Q: The target is the chaperone modulator CbpM from Betaproteobacteria: METPNRLPQVSAVILEEQGNLTLADLGHACAVQAEFIVDLVQEGVLAPAGEAPHRWRFNGAHLVRATVAFRLQRDLGVNLPGAALALQLLDEIEALQARLRALGADPGPSTGTASTPEQNAVRPGGRA
The starting minibinder is: GSEKLEYLYSKLKKMIENGDDDPDEREETFKEIAEYVGPEGSEIFKYLFKRAKKYELEIKKLQ

Computed backbone of the complex, before any changes:
Amino acid sequence: METPNRLPQVSAVILEEQGNLTLADLGHACAVQAEFIVDLVQEGVLAPAGEAPHRWRFNGAHLVRATVAFRLQRDLGVNLPGAALALQLLDEIEALQARLRALGADPGPSTGTASTPEQNAVRPGGRA
Amino acid sequence: GSEKLEYLYSKLKKMIENGDDDPDEREETFKEIAEYVGPEGSEIFKYLFKRAKKYELEIKKLQ
Repeated sequence: METPNRLPQVSAVILEEQGNLTLADLGHACAVQAEFIVDLVQEGVLAPAGEAPHRWRFNGAHLVRATVAFRLQRDLGVNLPGAALALQLLDEIEALQARLRALGADPGPSTGTASTPEQNAVRPGGRA
Repeated sequence: GSEKLEYLYSKLKKMIENGDDDPDEREETFKEIAEYVGPEGSEIFKYLFKRAKKYELEIKKLQ
């Protein structure tokens, strides 16, 4: 299948799974300058492991969150504080969906998937 | 910055959890959000609020 990546490319996939993306790695993965990632940390959008920027380590969840923040800003004109607030509200919506599934309801607008009407979040759309 | 964000989020969360939120307070809150995040961001928050409120109400019906 894919040839063994040289360290940087294979490292991006593995580092996401192990939470080992550096600030530079995350910037490259999102195609943004490192300063944007620093701003996300300062605004509380991201909370990486590590006590200083050169020691920060990010995971795949941070990558997704940074990507959503960037697209909100670039594509929809939402400023950085707005992106932070939107992400907090999206987190709340996800929590409410999880509570509905725990109560036996199906909240998923994306679960038009016919295969599992009562099945919960194993499907991509169902877990959110 | 972050203190204003926490304040706005706390207000939104209370209105989501309270089935009988005051329409005037809701409108005032969305005006505050629009001033803080910009008008385009305000529309997203109205959409997200409606979704969150719908789920909260469904949870209350099941409990």

A: All structures and effects here come from comparing computer predictions, and none is measured.

Q: What happens with Y9E+K13F+E40Y+Q63K? The binder's Y9 rests on the target's L85, Q88 and L89, K13 forms a salt bridge with target E92, and E40 and Q63 make only glancing contact.

A: Predicted affinity falls. E9 loses target L89, F13 trades the salt bridge for packing, and K63 sits near the like-charged target R99. Any of these could contribute.

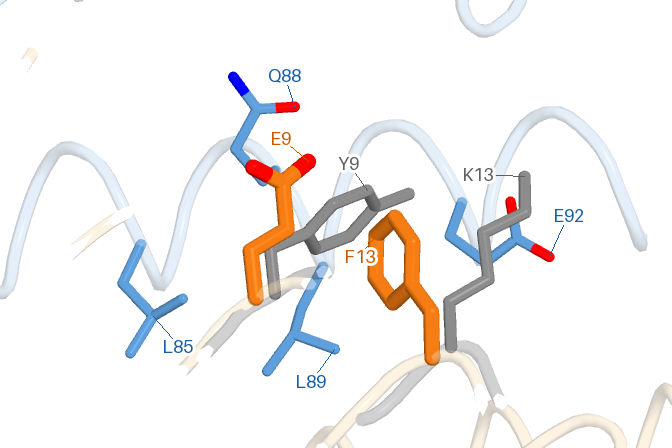
Y9E and K13F beside target L85, Q88, L89 and E92, with old side chains gray, new ones orange and target residues blue. Throughout, dashed lines are the polar contacts of just the one model drawn; only those that persist from model to model count as bonds in the text.

Q: And L12D+E58N? L12 lies against target L85 and L89, and E58 against target L100.

A: The pair is predicted to be severely damaging. D12 has no lasting contact and N58 only grazes L100. A carboxylate probably suits that leucine surface poorly.

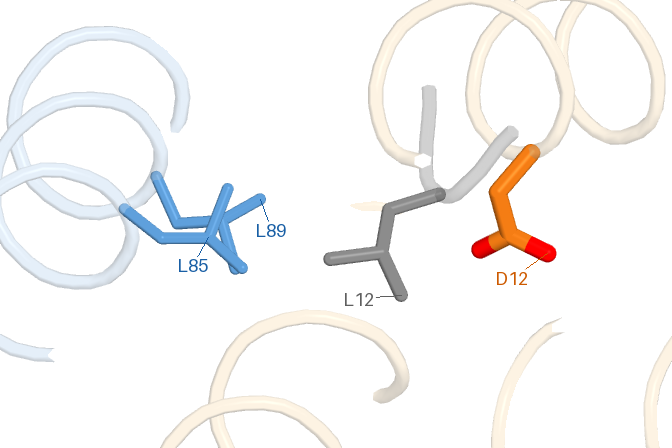
L12D near target L85 and L89.

Q: Next is Y9V+G38Q+F45I+I59N. Y9 covers target L85, Q88 and L89, G38 is free, F45 covers G82, L85, A86 and L89, and I59 meets L96, R99, L100 and L103.

A: Predicted affinity decreases sharply. V9 loses L89 and I45 loses G82. N59 hydrogen-bonds to the L96 backbone but gives up R99 and L103. Thinner hydrophobic coverage is a plausible cause.

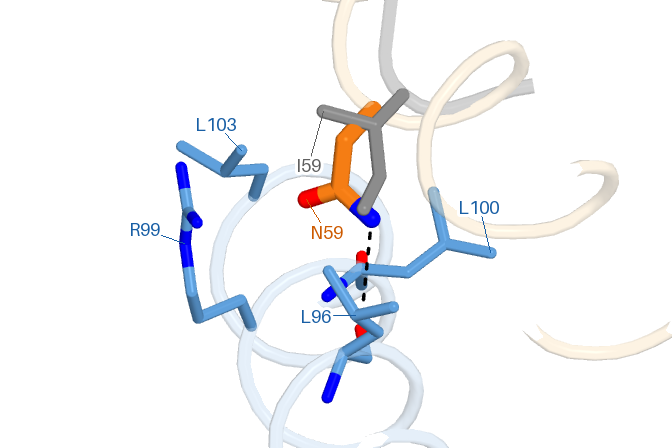
I59N among target L96, R99, L100 and L103.

Q: What about Y9F+Y55E? Besides Y9's patch, this involves Y55, which spans target I93, L96, Q97, L100 and P107, hydrogen-bonding to Q97 and the P107 backbone.

A: It is predicted to be tolerated, with no real gain, so the starting design remains the incumbent, the best so far. F9 keeps the tyrosine's partners, and E55 keeps L96 and the Q97 hydrogen bond. Neither the hydroxyl at 9 nor the ring at 55 seems essential.

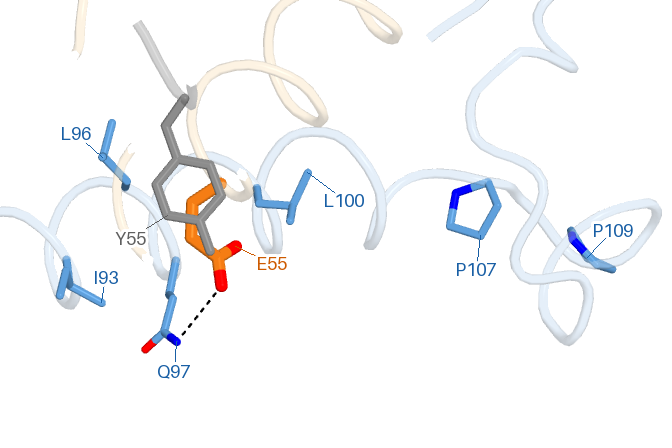
Y55E with target I93, L96, Q97, L100, P107 and P109.

Q: How does Y9K+I44A fare? Y9 reaches target L85, Q88 and L89, while the binder's I44 touches target L76.

A: It is computed to be unfavorable. A44 still meets L76, but K9 loses L89, as glutamate and valine did. That suggests position 9 should reach this leucine, though I44A may share the blame.

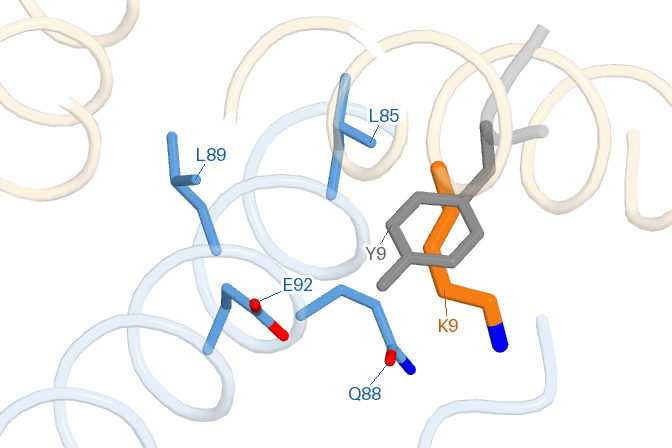
Y9K beside target L85, Q88, L89 and E92.

Q: And Y9F+V37P? Y9 sits on that same patch, and V37, in the binder's second helix, touches target G82.

A: Predicted affinity falls steeply, and the binder has no reliable placement. Since Y9F appeared in a tolerated variant, suspicion goes to proline, which lacks the amide hydrogen a helix needs.

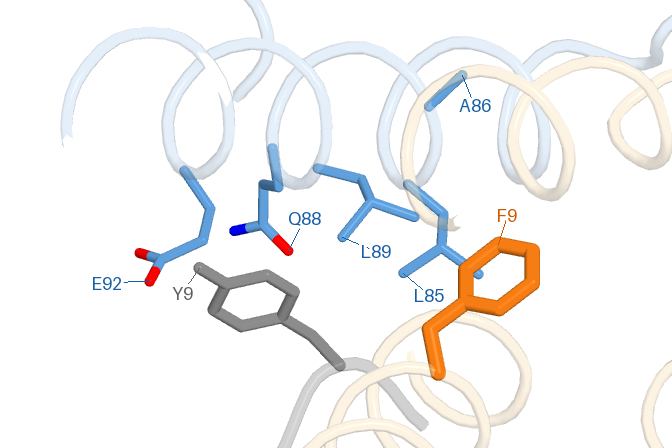
Y9F, with the variant laid onto the earlier pose, near target L85, A86, Q88, L89 and E92.

Q: Consider I44L+L48V+E56P+L62F. I44 touches target L76, L48 nestles among A86, L89, L90 and I93, E56 pairs with R99, and L62 meets L103.

A: This is predicted to be highly damaging, leaving no trustworthy arrangement to inspect. Proline may disrupt the third helix while removing a salt bridge, but the other mutations cannot be cleared.

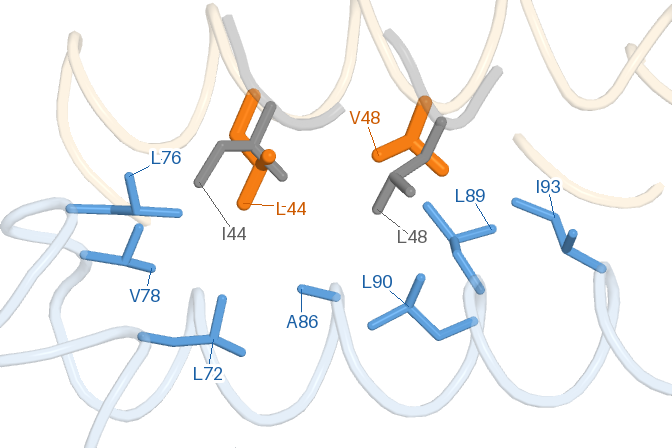
L48V and I44L with target L72, L76, V78, A86, L89, L90 and I93.

Q: What of L5V+Y9F? L5 touches target L85, and Y9 touches L85, Q88 and L89.

A: Predicted affinity rises, and this becomes the incumbent. V5 contacts P81, A84 and L85, F9 shifts to Q88, L89 and E92, and the binder's E6 gains a hydrogen bond to Q88. The smaller valine may let the first helix settle more snugly, although neither mutation is tested alone.

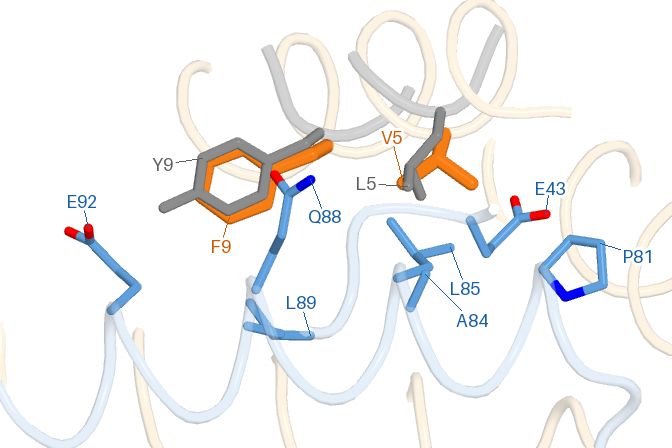
Y9F and L5V with target E43, P81, A84, L85, Q88, L89 and E92.

Q: Now F45Y+F49Y+K54F+I59V. F45 lies on target G82, L85 and A86, F49 skims L89, K54 is free, and I59 meets L96, R99, L100 and L103.

A: Predicted affinity is essentially unchanged, and the incumbent stays. Y45 adds a hydrogen bond to the G82 backbone, while V59 holds only R99 and L100. Y49 and F54 make no persistent contact. Small gains and losses may cancel.

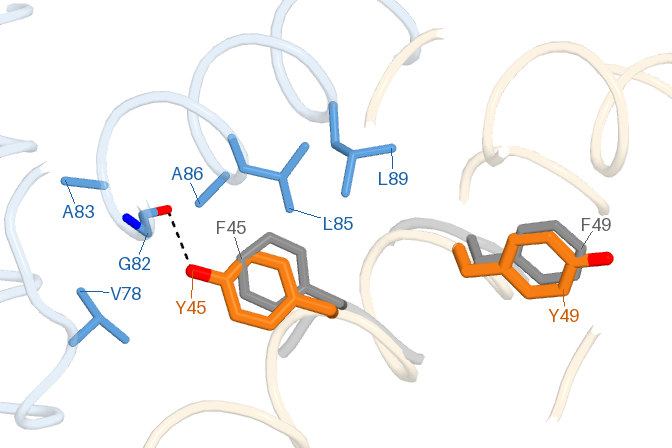
F45Y and F49Y near target V78, G82, A83, L85, A86 and L89.

Q: And F45Y+E58M? F45 covers target G82, L85 and A86, and E58 leans on L100.

A: The pair is computed to be neutral and is not kept. Y45 again bonds to G82, and M58 still meets L100. The new hydrogen bond may only repay the cost of taking a hydroxyl out of water.

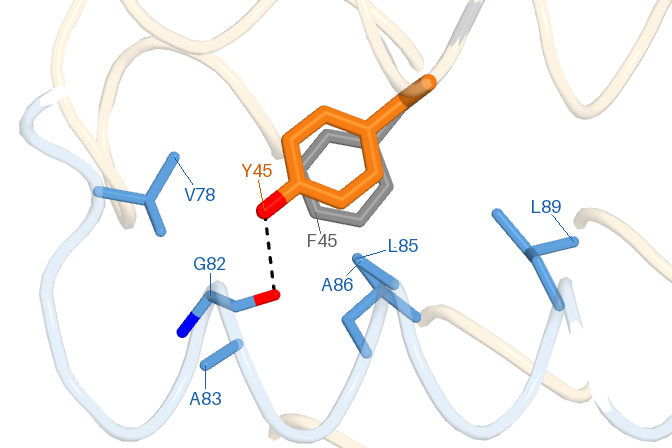
F45Y with target V78, G82, A83, L85, A86 and L89.

Q: Next comes S2Y+I33M+V37Y+A52F. S2 brushes target E43, I33 contacts L85, V37 contacts G82, and A52 skims I93 and L96.

A: Predicted affinity decreases drastically, and the complex has no dependable geometry. Aromatic rings replacing small side chains could crowd the interface or the binder's core, but no contacts are available to confirm that.

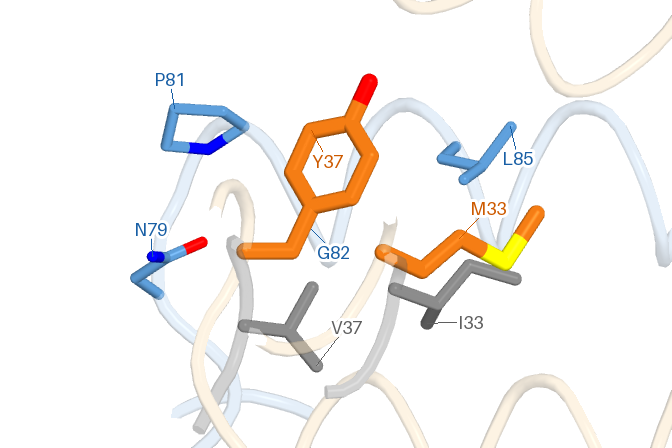
V37Y and I33M near target N79, P81, G82 and L85.

Q: How about E6N+L12Y? E6 hydrogen-bonds to target Q88, and L12 now only grazes L85 and L89.

A: This is computed to be unfavorable. Y12 rests against L89, but N6 loses the hydrogen bond. That loss, or tyrosine's bulk, may outweigh the added contact.

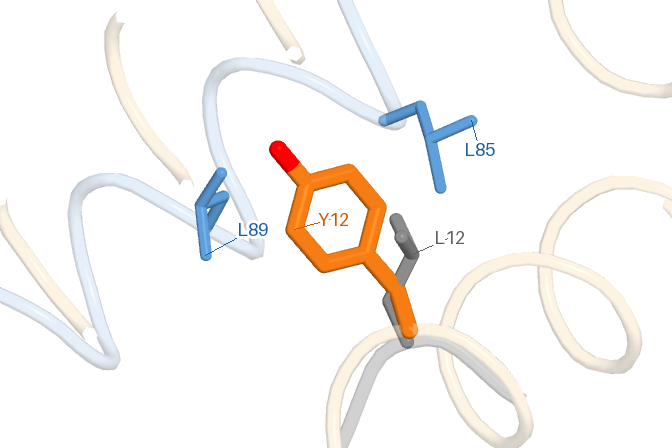
L12Y beside target L85 and L89.

Q: Take L8D+F9L+E40K+I59E. L8 touches target L85, F9 covers Q88, L89 and E92, E40 brushes L76, and I59 meets L96, R99, L100 and L103.

A: Predicted affinity falls a long way. L9 retains L89 and K40 reaches target G77, but D8 leaves L85, and E59 abandons its leucines while forming a salt bridge with R99. The ion pair probably cannot replace so much nonpolar contact.

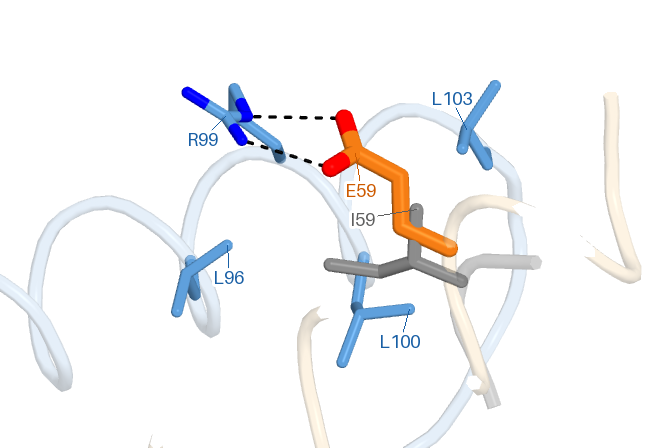
I59E among target L96, R99, L100 and L103.

Q: What does I33P+L48F+K54H+E58D do? I33 touches target L85, L48 meets A86, L89, L90 and I93, K54 is free, and E58 touches L100.

A: It is predicted to be very damaging. P33 slips to the margin of L85, F48 loses A86, and the bond from binder E6 to Q88 disappears. Proline in the second helix is a likely contributor, and the ring at 48 may fit poorly too.

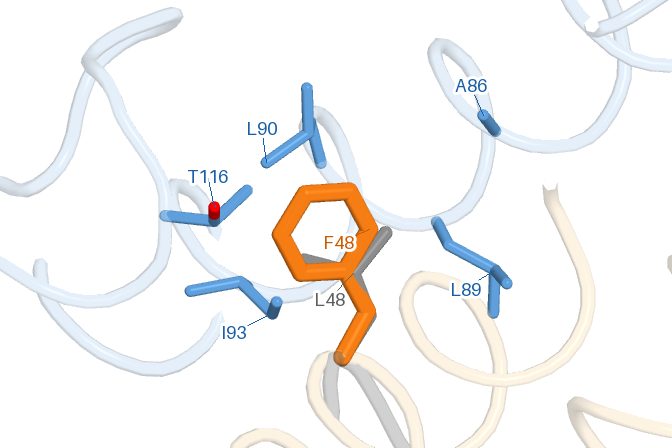
L48F with target A86, L89, L90, I93 and T116.

Q: And E6K+F9Y+G41N+L48D? E6 bonds to target Q88, F9 covers Q88, L89 and E92, G41 skims V78, and L48 meets A86, L89, L90 and I93.

A: Predicted affinity decreases. Y9 hydrogen-bonds to the Q88 backbone, but K6 disengages, and D48 loses A86 and L90 while picking up target S115. Placing a charge in this greasy patch is probably costly.

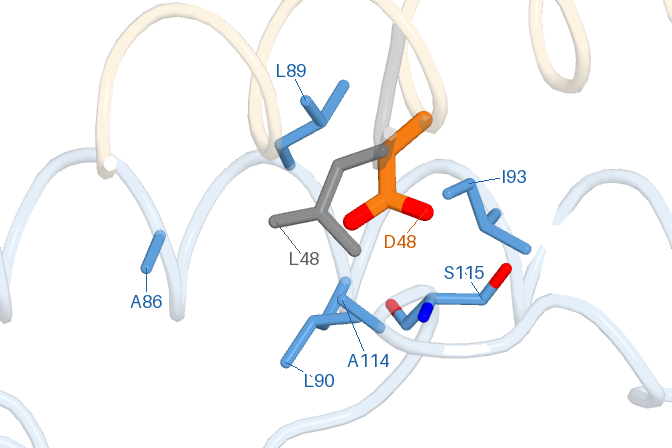
L48D with target A86, L89, L90, I93, A114 and S115.

Q: What about S2R+L8F+V37L+I44V? S2 brushes target E43, L8 touches L85, V37 touches G82, and the binder's I44 skims L76 and V78.

A: The combination is predicted to be advantageous and becomes the incumbent. R2 lies against target E43 and G44, F8 keeps L85, and V44 stays peripheral. L37 reaches L85 and makes a backbone hydrogen bond with target N79, while the binder's Y36 loses its own bond to N79 and E6 releases Q88. Fuller enclosure of L85 may explain the gain, but no mutation is isolated.

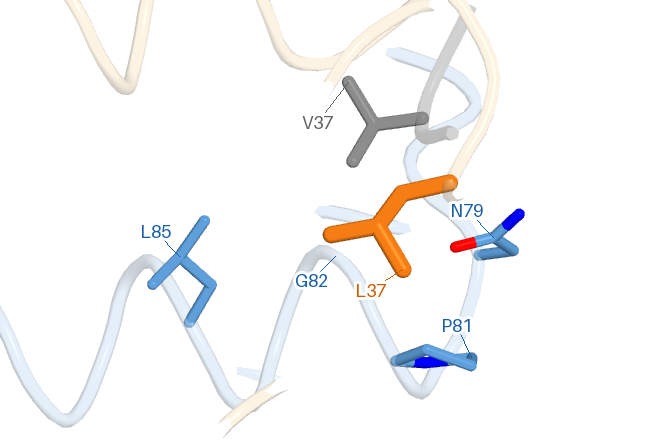
V37L with target N79, P81, G82 and L85.

Q: Then R2G+Y55L? R2 contacts target E43 and G44, and Y55 spans I93, L96, Q97 and L100, hydrogen-bonding to Q97.

A: Predicted affinity holds about level, so the incumbent stands. G2 merely brushes E43, and L55 loses L100 and the hydrogen bond. Both positions appear forgiving.

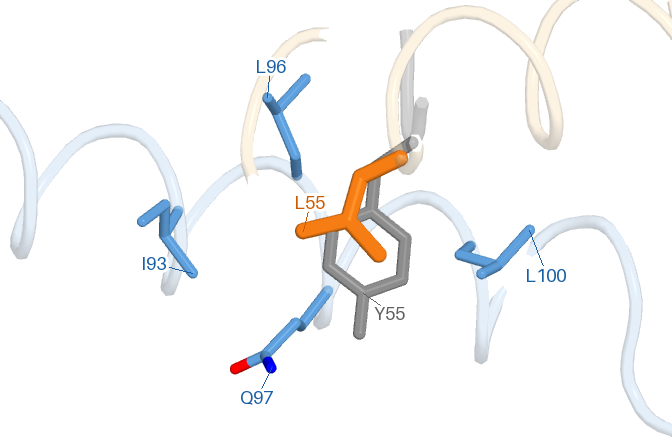
Y55L beside target I93, L96, Q97 and L100.

Q: How does I33L+R51Y fare? I33 touches target L85, and R51 lies along target I93.

A: It is computed to be strongly unfavorable. L33 only grazes L85, the binder's L37 loses that leucine too, and Y51 leaves I93. These shifts do not fully explain so large a drop; altered packing inside the binder may contribute.

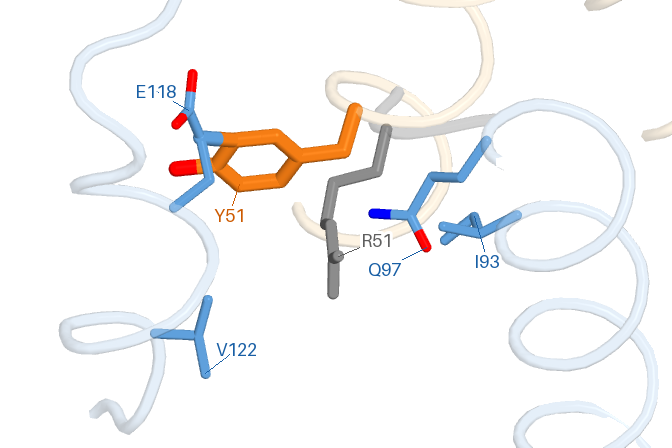
R51Y near target I93, Q97, E118 and V122.

Q: And R2S+K31E+F45I+E56M? R2 contacts target E43 and G44, K31 is free, F45 covers G82, L85, A86 and L89, and E56 pairs with R99.

A: The set is predicted to be tolerated, without displacing the incumbent. I45 keeps L85, A86 and L89, and M56 gives up the salt bridge, which seems dispensable. Binder I33 and L37 both lose L85, but F9 picks it up and L37 moves onto P81 and G82, perhaps compensating.

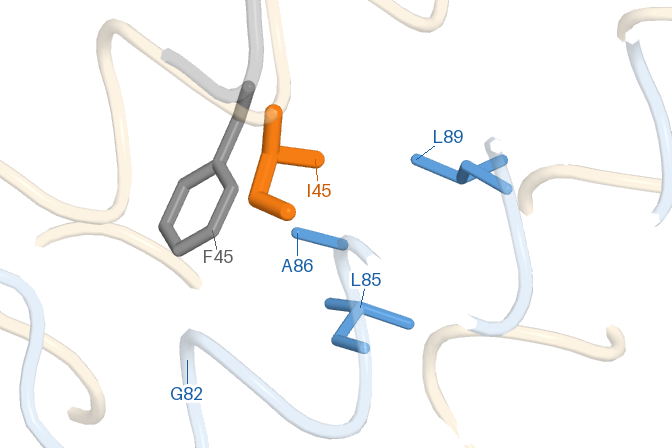
F45I with target G82, L85, A86 and L89.

Q: Which design is best overall, and what does this target want?

A: The best by prediction carries S2R+L5V+L8F+Y9F+V37L+I44V, and its modelled interface is confident: GREKVEYFFSKLKKMIENGDDDPDEREETFKEIAEYLGPEGSEVFKYLFKRAKKYELEIKKLQ

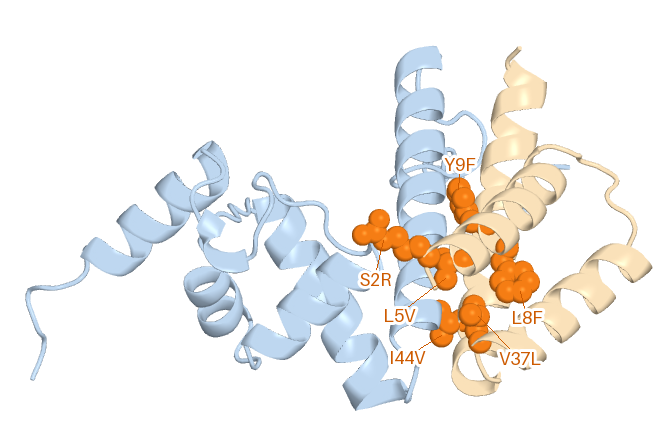
The whole final complex, target pale blue and binder pale orange, with side chains that differ from the start as orange spheres.

A: The predictions favor nonpolar coverage of the target helix carrying L85, L89, I93, L96 and L100. Around L85 and L89, that means valine at binder position 5, hydrophobic residues at 8 and 12, phenylalanine at 9, isoleucine at 33 and leucine at 37. Position 45 accepts phenylalanine, tyrosine or isoleucine. Farther along, leucine suits 48 and isoleucine or valine suits 59. K13 supplies a salt bridge to target E92, whereas positions 2, 55 and 56 are flexible, and extra hydrogen bonds at 45 bring no evident benefit.

The predictions argue against prolines in the helices, charges at 8, 9, 12 or 48, polar residues at 59, and changes at 33. Because mutations always come in groups, each of these preferences is an inference.